Biochemist: This site mixes oily side chains with charged and polar groups, and a binder has to cover the former while satisfying the latter. The target is a type III secretion system chaperone from Hyphomicrobiales, and our design is an 85-residue minibinder.

Target: MSIDPTLATLIAELGGRMGLPSLSLDGDLSCALRFDRRSVVNIQYRPDRDMLWFFADLGVPAAGPAAYEDLLRGNFFWRSTLGATLSLSGDQPPHAIIALPVAWRGLDGARLATQLESFVNTAEDWAEVIADPGDGRSTASESLATGNEPMTFIRI

Starting binder: QREANLRIIADVDPEALRQGRARFTFYVAGEEFEVSSRTAEEFVERLARLRAEGLLTDEQARRALRRIGNPRAEALYDELIRRAQ

This is the structural model for those sequences.
Amino acid sequence: MSIDPTLATLIAELGGRMGLPSLSLDGDLSCALRFDRRSVVNIQYRPDRDMLWFFADLGVPAAGPAAYEDLLRGNFFWRSTLGATLSLSGDQPPHAIIALPVAWRGLDGARLATQLESFVNTAEDWAEVIADPGDGRSTASESLATGNEPMTFIRI
Amino acid sequence: QREANLRIIADVDPEALRQGRARFTFYVAGEEFEVSSRTAEEFVERLARLRAEGLLTDEQARRALRRIGNPRAEALYDELIRRAQ
């Protein structure tokens, strides 16, 4: 099944900005991108909602309740996740997952790239939080103040 | 999921945007391969071998080559398959 040509063009524009001129959603309506040889972010088209989802596997949370408490506090009105949702996978042990629905209609490649960059930085910040929980970095202001070294395109 | 047969991850690197290069990591049958658009033709022989061993379908091999976007590699793969029939 082919996807909407407008969406295909948007994904190709995003790919062109990242040096991936053949970027496309494949037969499962998704693609995977690795940033700086570390973070892997997935982009998936959701035909039921006509939206894209960005999502990333943040790894297995540190032992004990503190990582789970930080995840729950991070979801509070989405301020610490810039709109994304934090959850646990069904794996054993569970992985923390960050996911963001993106309304793609009306975006161009530049705006989609900006949203992706912001999501990648947020995902990297949260991967650190769940690996070393309970230091108060789960709040948006404190997480931003401690400064994760951002990728070269945006500082939040 | 059957990601054990094929998963494709495209590398995004800020310097790659400036240089116009693409790099891919393929996970095929429990092995990891790093491939660039410049080395895709070398990858063709590996894909054909994995296909002959039953570790990769023809469709999966062609999808990997299309994702890289090297027409010479795609043509070479077609030639190898034609010779093998």

Structural biologist: All structures and binding effects here are predictions, not experimental findings.

Biochemist: With isoleucine in place of Val12, does the binder retain less affinity?

Structural biologist: Yes, it is predicted to retain less. This enlarges a side chain on the first strand, but neither version docks reliably, so contacts offer no explanation.

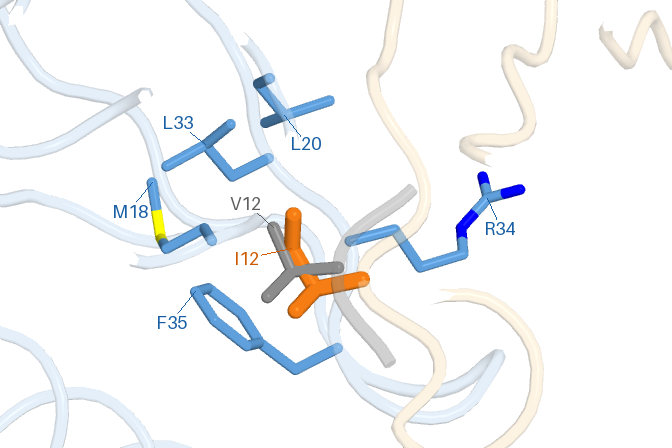
Isoleucine (orange) in place of Val12 (gray), with target Met18, Leu20, Leu33, Arg34 and Phe35 (blue). Here and below, any dashes link polar atoms that lie close in one sampled model; the text goes by what most predictions agree on, which may be fewer bonds.

Biochemist: Should leucine in place of Asp11 bind worse than the start?

Structural biologist: Yes, worse in the model. The first strand loses a negative charge, and the binder's placement remains uncertain.

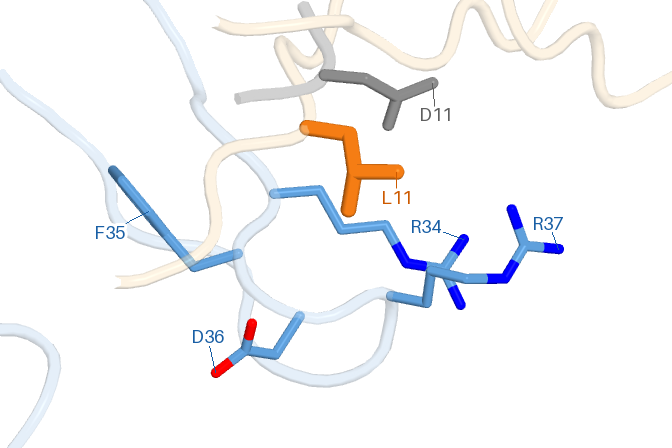
Leucine in place of Asp11, with target Arg34, Phe35, Asp36 and Arg37.

Biochemist: Would I regret ordering isoleucine in place of Asp13?

Structural biologist: Probably; predicted binding gets worse. A charged loop residue turns hydrophobic, with no dependable complex to interpret.

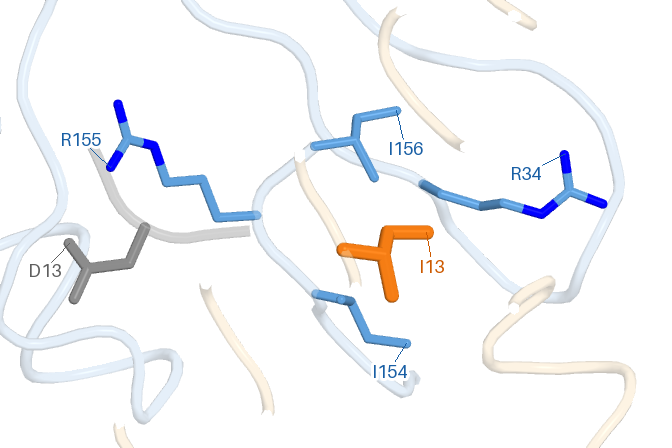
Isoleucine in place of Asp13, old binder overlaid on the new pose, with target Arg34, Ile154, Arg155 and Ile156.

Biochemist: Does lysine in place of Val12 strengthen binding?

Structural biologist: No, computed binding weakens. Like isoleucine, lysine trails valine here without settling how the binder sits.

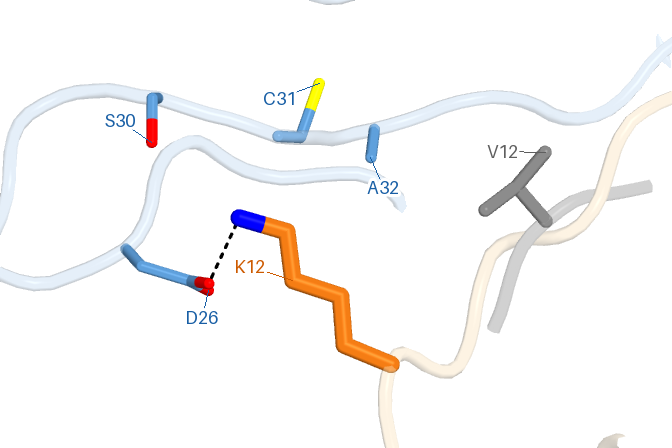
Lysine in place of Val12, old binder overlaid on the new pose, with target Asp26, Ser30, Cys31 and Ala32.

Biochemist: Is arginine in place of Glu34 predicted to bind more strongly?

Structural biologist: No, more weakly. It reverses a charge on the binder's third strand, but the docking is too uncertain to say why that hurts.

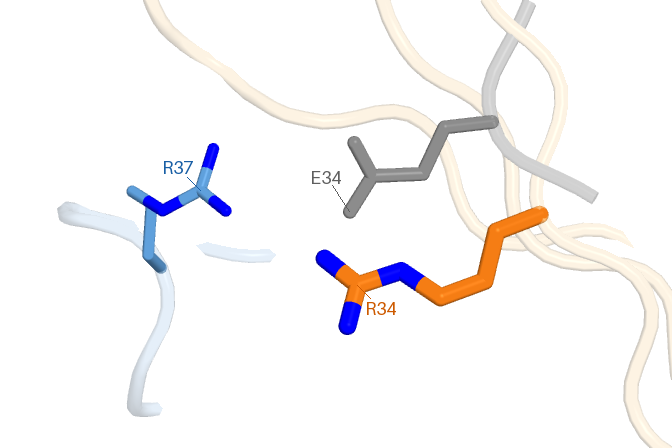
Arginine in place of Glu34, with target Arg37.

Biochemist: Would glutamine in place of Ile9 make binding worse or better?

Structural biologist: Worse, by prediction. This polar replacement on the first strand also yields no trustworthy pose, and the start remains the running best.

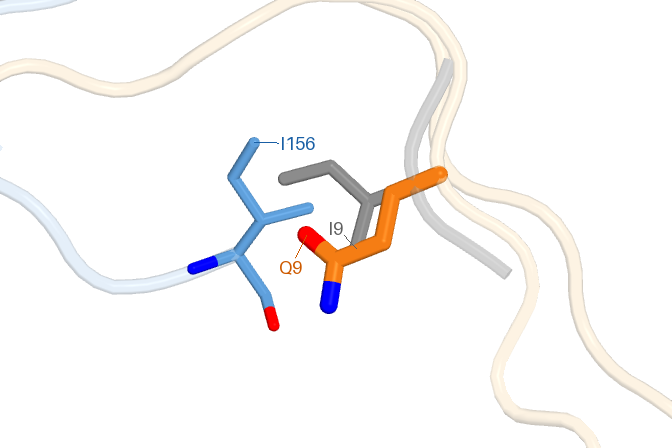
Glutamine in place of Ile9, old binder overlaid on the new pose, with target Ile156.

Biochemist: Does lysine in place of Leu17 retain less affinity?

Structural biologist: No, it is predicted to hold far more, and becomes the running best. The binder now adopts a credible pose, yet this lysine on the first helix makes no lasting target contact. The benefit may be indirect, perhaps from removing an exposed hydrophobic side chain.

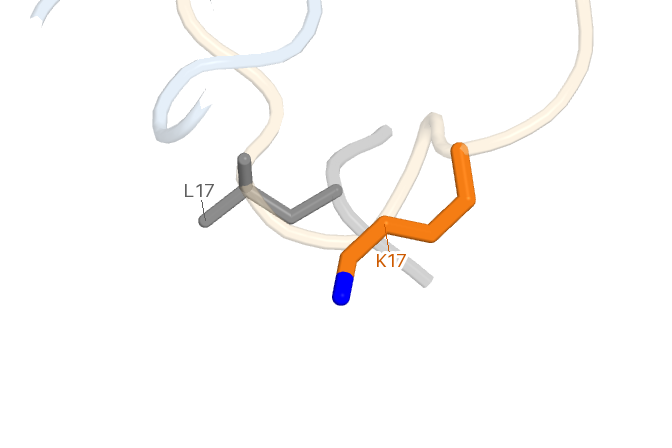
Lysine in place of Leu17, old binder overlaid on the new pose, with no target residue close enough to draw.

Biochemist: Should tyrosine in place of Thr25 bind worse than that running best?

Structural biologist: Yes, far worse in the model. Threonine on the second strand hydrogen-bonds to target Arg34, whereas with tyrosine the whole pose becomes doubtful. The ring may be too bulky there.

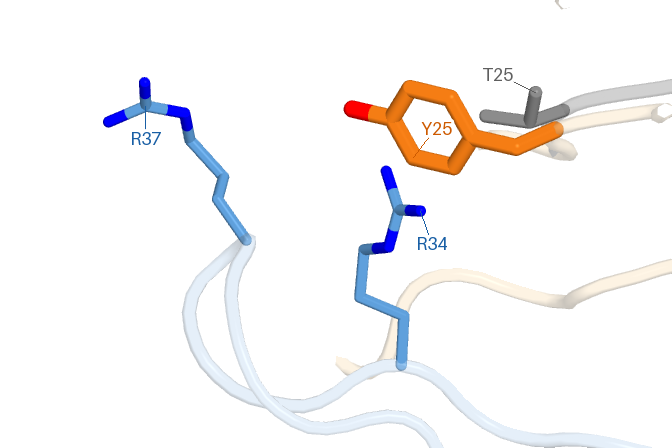
Tyrosine in place of Thr25, with target Arg34 and Arg37.

Biochemist: Is alanine in place of Arg18 a replacement I'd regret?

Structural biologist: No, it improves predicted binding and is carried forward. Neither residue touches the target steadily, but neighboring binder Lys17 now rests against target Arg17, Met18 and Gly19, while binder Arg63 stops packing against target Asp26. Trimming the arginine may let the first helix approach more closely.

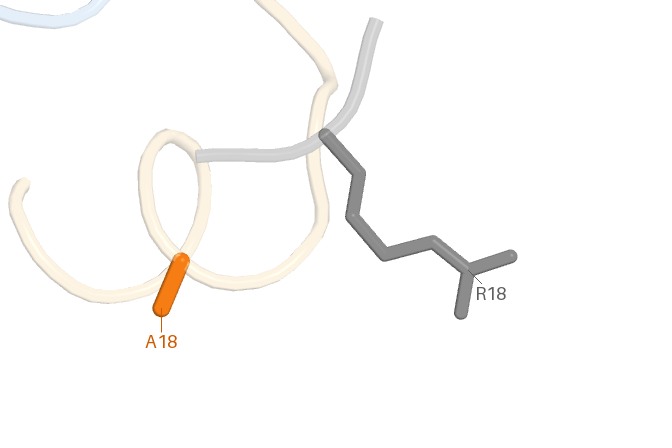
Alanine in place of Arg18, old binder overlaid on the new pose, with no target residue close enough to draw.

Biochemist: Does glutamine in place of Ala10 strengthen binding?

Structural biologist: No, computed binding gets much weaker. Ala10 lies against target Leu20, and its backbone hydrogen-bonds to those of target Ala32 and Arg34, pairing strand with strand. With glutamine no reliable pose remains, suggesting that a longer, polar side chain fits poorly.

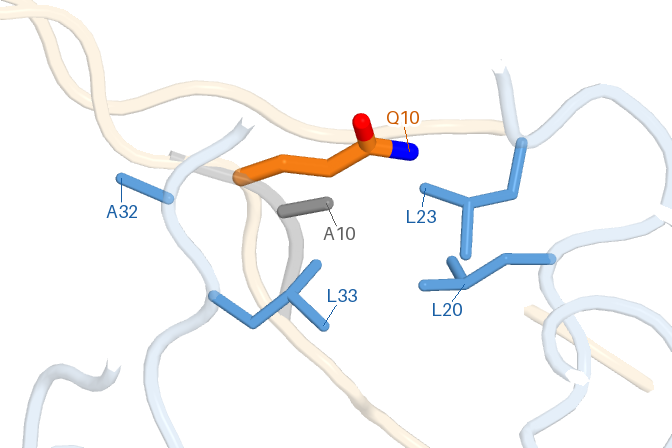
Glutamine in place of Ala10, with target Leu20, Leu23, Ala32 and Leu33.

Biochemist: Is histidine in place of Asp11 predicted to bind more strongly?

Structural biologist: Yes, it appears stronger, and joins the running best. Aspartate forms a salt bridge with target Arg34; histidine packs against that residue instead, and a ring may suit arginine's broad surface. Binder Arg67 also gains packing with target Ser24.

There are losses: binder Lys17's packing with target Arg17, binder Thr25's hydrogen bond to target Arg34, and binder Arg66's salt bridge to target Asp26. Salt bridges alone are a poor guide to this step.

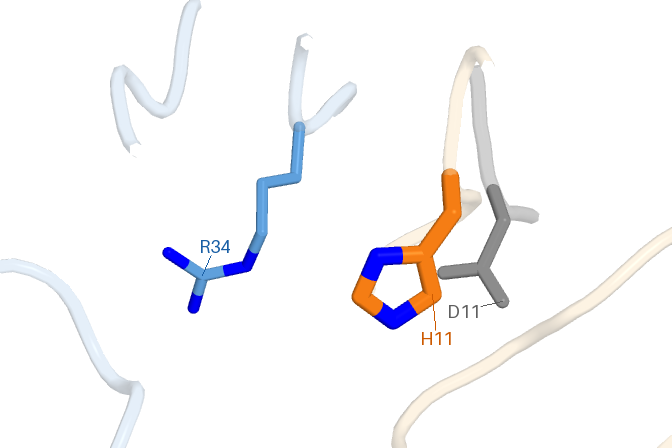
Histidine in place of Asp11, with target Arg34.

Biochemist: Hypothetically, would tyrosine in place of Ala10 be worse or better?

Structural biologist: Worse, by prediction. It keeps alanine's contacts and adds target Leu23, Cys31 and Leu33, while binder Ile9 reaches target Ala32. However, binder Phe24 leaves target Leu20, and binder Arg67 trades its packing and backbone contact at target Ser24 for other hydrogen bonds to Ser22 and Ser24. Together with glutamine, this suggests that bulk here disturbs the surrounding fit.

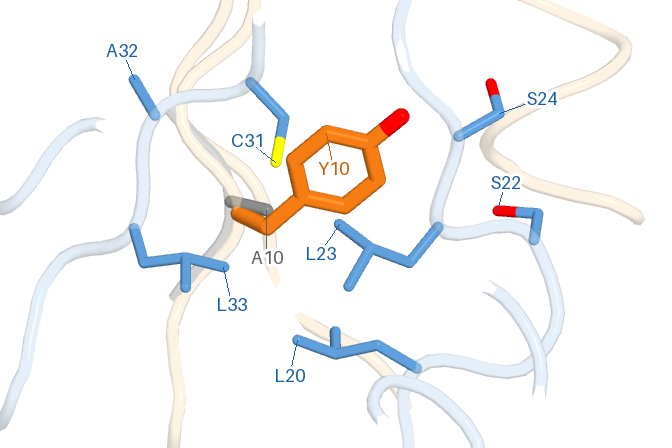
Tyrosine in place of Ala10, with target residues including Leu20, Leu23, Cys31 and Leu33.

Biochemist: Does aspartate in place of Lys17 retain less affinity?

Structural biologist: Yes, less in the model. Lysine hydrogen-bonds to the backbone of target Arg17 and lies along Met18 and Gly19. Aspartate holds none of these, plausibly because it is short and cannot donate that bond. Binder His11 also loses target Arg34, although binder Asp13 gains a backbone hydrogen bond with target Met18.

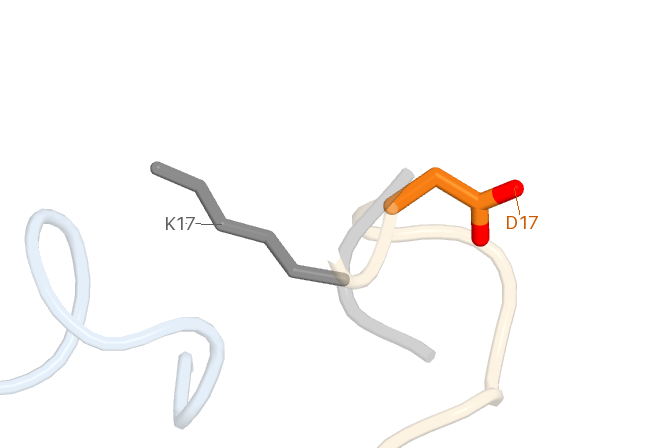
Aspartate in place of Lys17, old binder overlaid on the new pose, with no target residue close enough to draw.

Biochemist: Should lysine in place of Asp13 bind worse than the running best?

Structural biologist: Yes, it is expected to bind far worse. Aspartate only grazes target Met18, while lysine pairs backbones with Met18 and contacts Gly19. But binder Lys17 loses its hold on target Arg17, Met18 and Gly19, so the two lysines may compete for one patch.

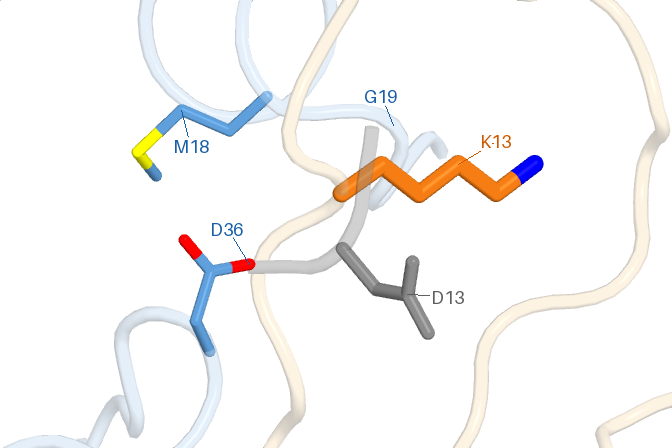
Lysine in place of Asp13, with target Met18, Gly19 and Asp36.

Biochemist: Would I regret asparagine in place of Ile68?

Structural biologist: Probably; predicted binding falls sharply. Isoleucine, on the third helix, just brushes target Ser22, to which asparagine's backbone hydrogen-bonds. Binder Ile9 gains target Ala32, and binder Arg67 gains a salt bridge to target Asp26, but Arg67 releases target Ser24 and binder Phe24 leaves target Leu20. Isoleucine may help position this helix.

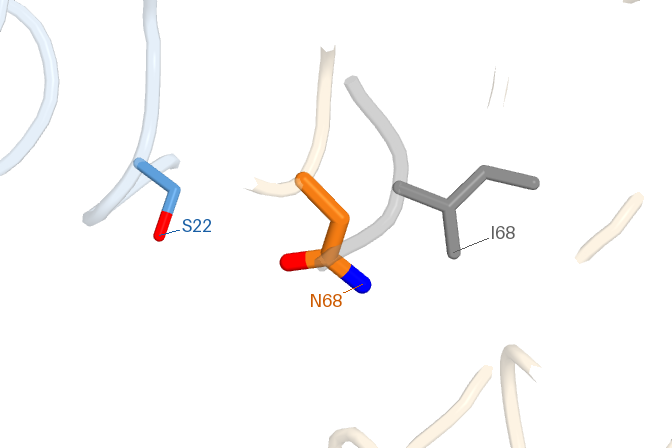
Asparagine in place of Ile68, with target Ser22.

Biochemist: Does threonine in place of Ile8 strengthen binding?

Structural biologist: No, modelled binding becomes far weaker, and the docking turns unreliable. Ile8 hardly meets target Ala32, so direct contact explains little; it may support the first strand within the binder's fold.

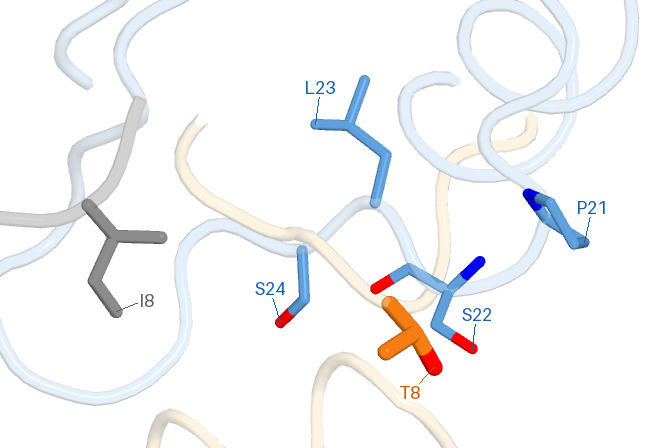
Threonine in place of Ile8, variant overlaid on the earlier pose, with target Pro21, Ser22, Leu23 and Ser24.

Biochemist: Is isoleucine in place of Lys17 predicted to bind more strongly?

Structural biologist: No, far more weakly. Lysine's contacts with target Arg17, Met18 and Gly19 give way to an unsettled pose. As with the original leucine, a purely hydrophobic side chain seems unsuitable here.

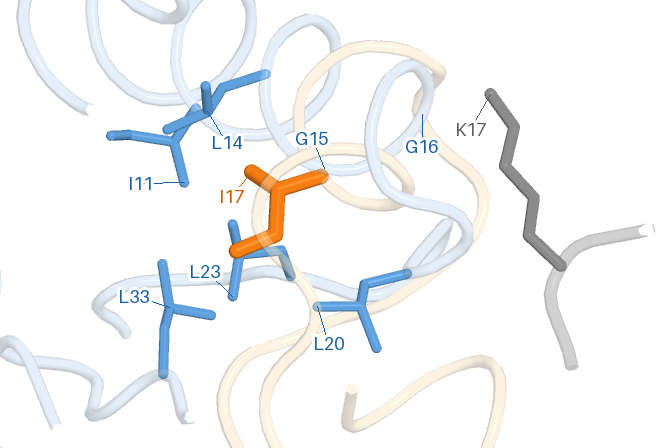
Isoleucine in place of Lys17, variant overlaid on the earlier pose, with target residues including Leu14, Gly15, Gly16 and Leu20.

Biochemist: Which design is best overall?

Structural biologist: The one carrying His11, Lys17 and Ala18. It is predicted to bind far better than the start, with a confidently modelled interface.

Final binder: QREANLRIIAHVDPEAKAQGRARFTFYVAGEEFEVSSRTAEEFVERLARLRAEGLLTDEQARRALRRIGNPRAEALYDELIRRAQ

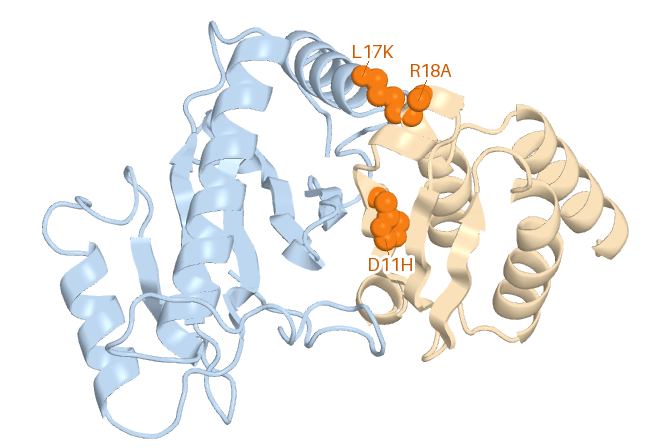
The final complex, with the target pale blue, the binder pale orange and side chains differing from the start as orange spheres.

Biochemist: So what does this target want from a binder?

Structural biologist: The predictions favor a strand that pairs with target Ala32 and Arg34 through the backbones of binder Ala10 and Val12. Position 10 does best small, Val12 covers target Met18, Leu33 and Phe35, and binder Ile9 and His11 pack against target Arg34. On the first helix, they favor a long hydrogen-bond donor, Lys17, reaching the backbone of target Arg17, with a small residue at 18.

Around that core, binder Phe24 covers target Leu20, binder Arg7 hydrogen-bonds to target Asn42, and binder Arg63 and Arg67 form salt bridges with target Asp28, though no step tests these positions directly.

The predictions disfavor bulk at binder positions 10 and 25, lysine at 13, leucine, isoleucine or aspartate at 17, and polar replacements for Ile8 and Ile68. They also warn against adding contacts at the expense of those made by Lys17, Phe24 and Arg67 in this final design.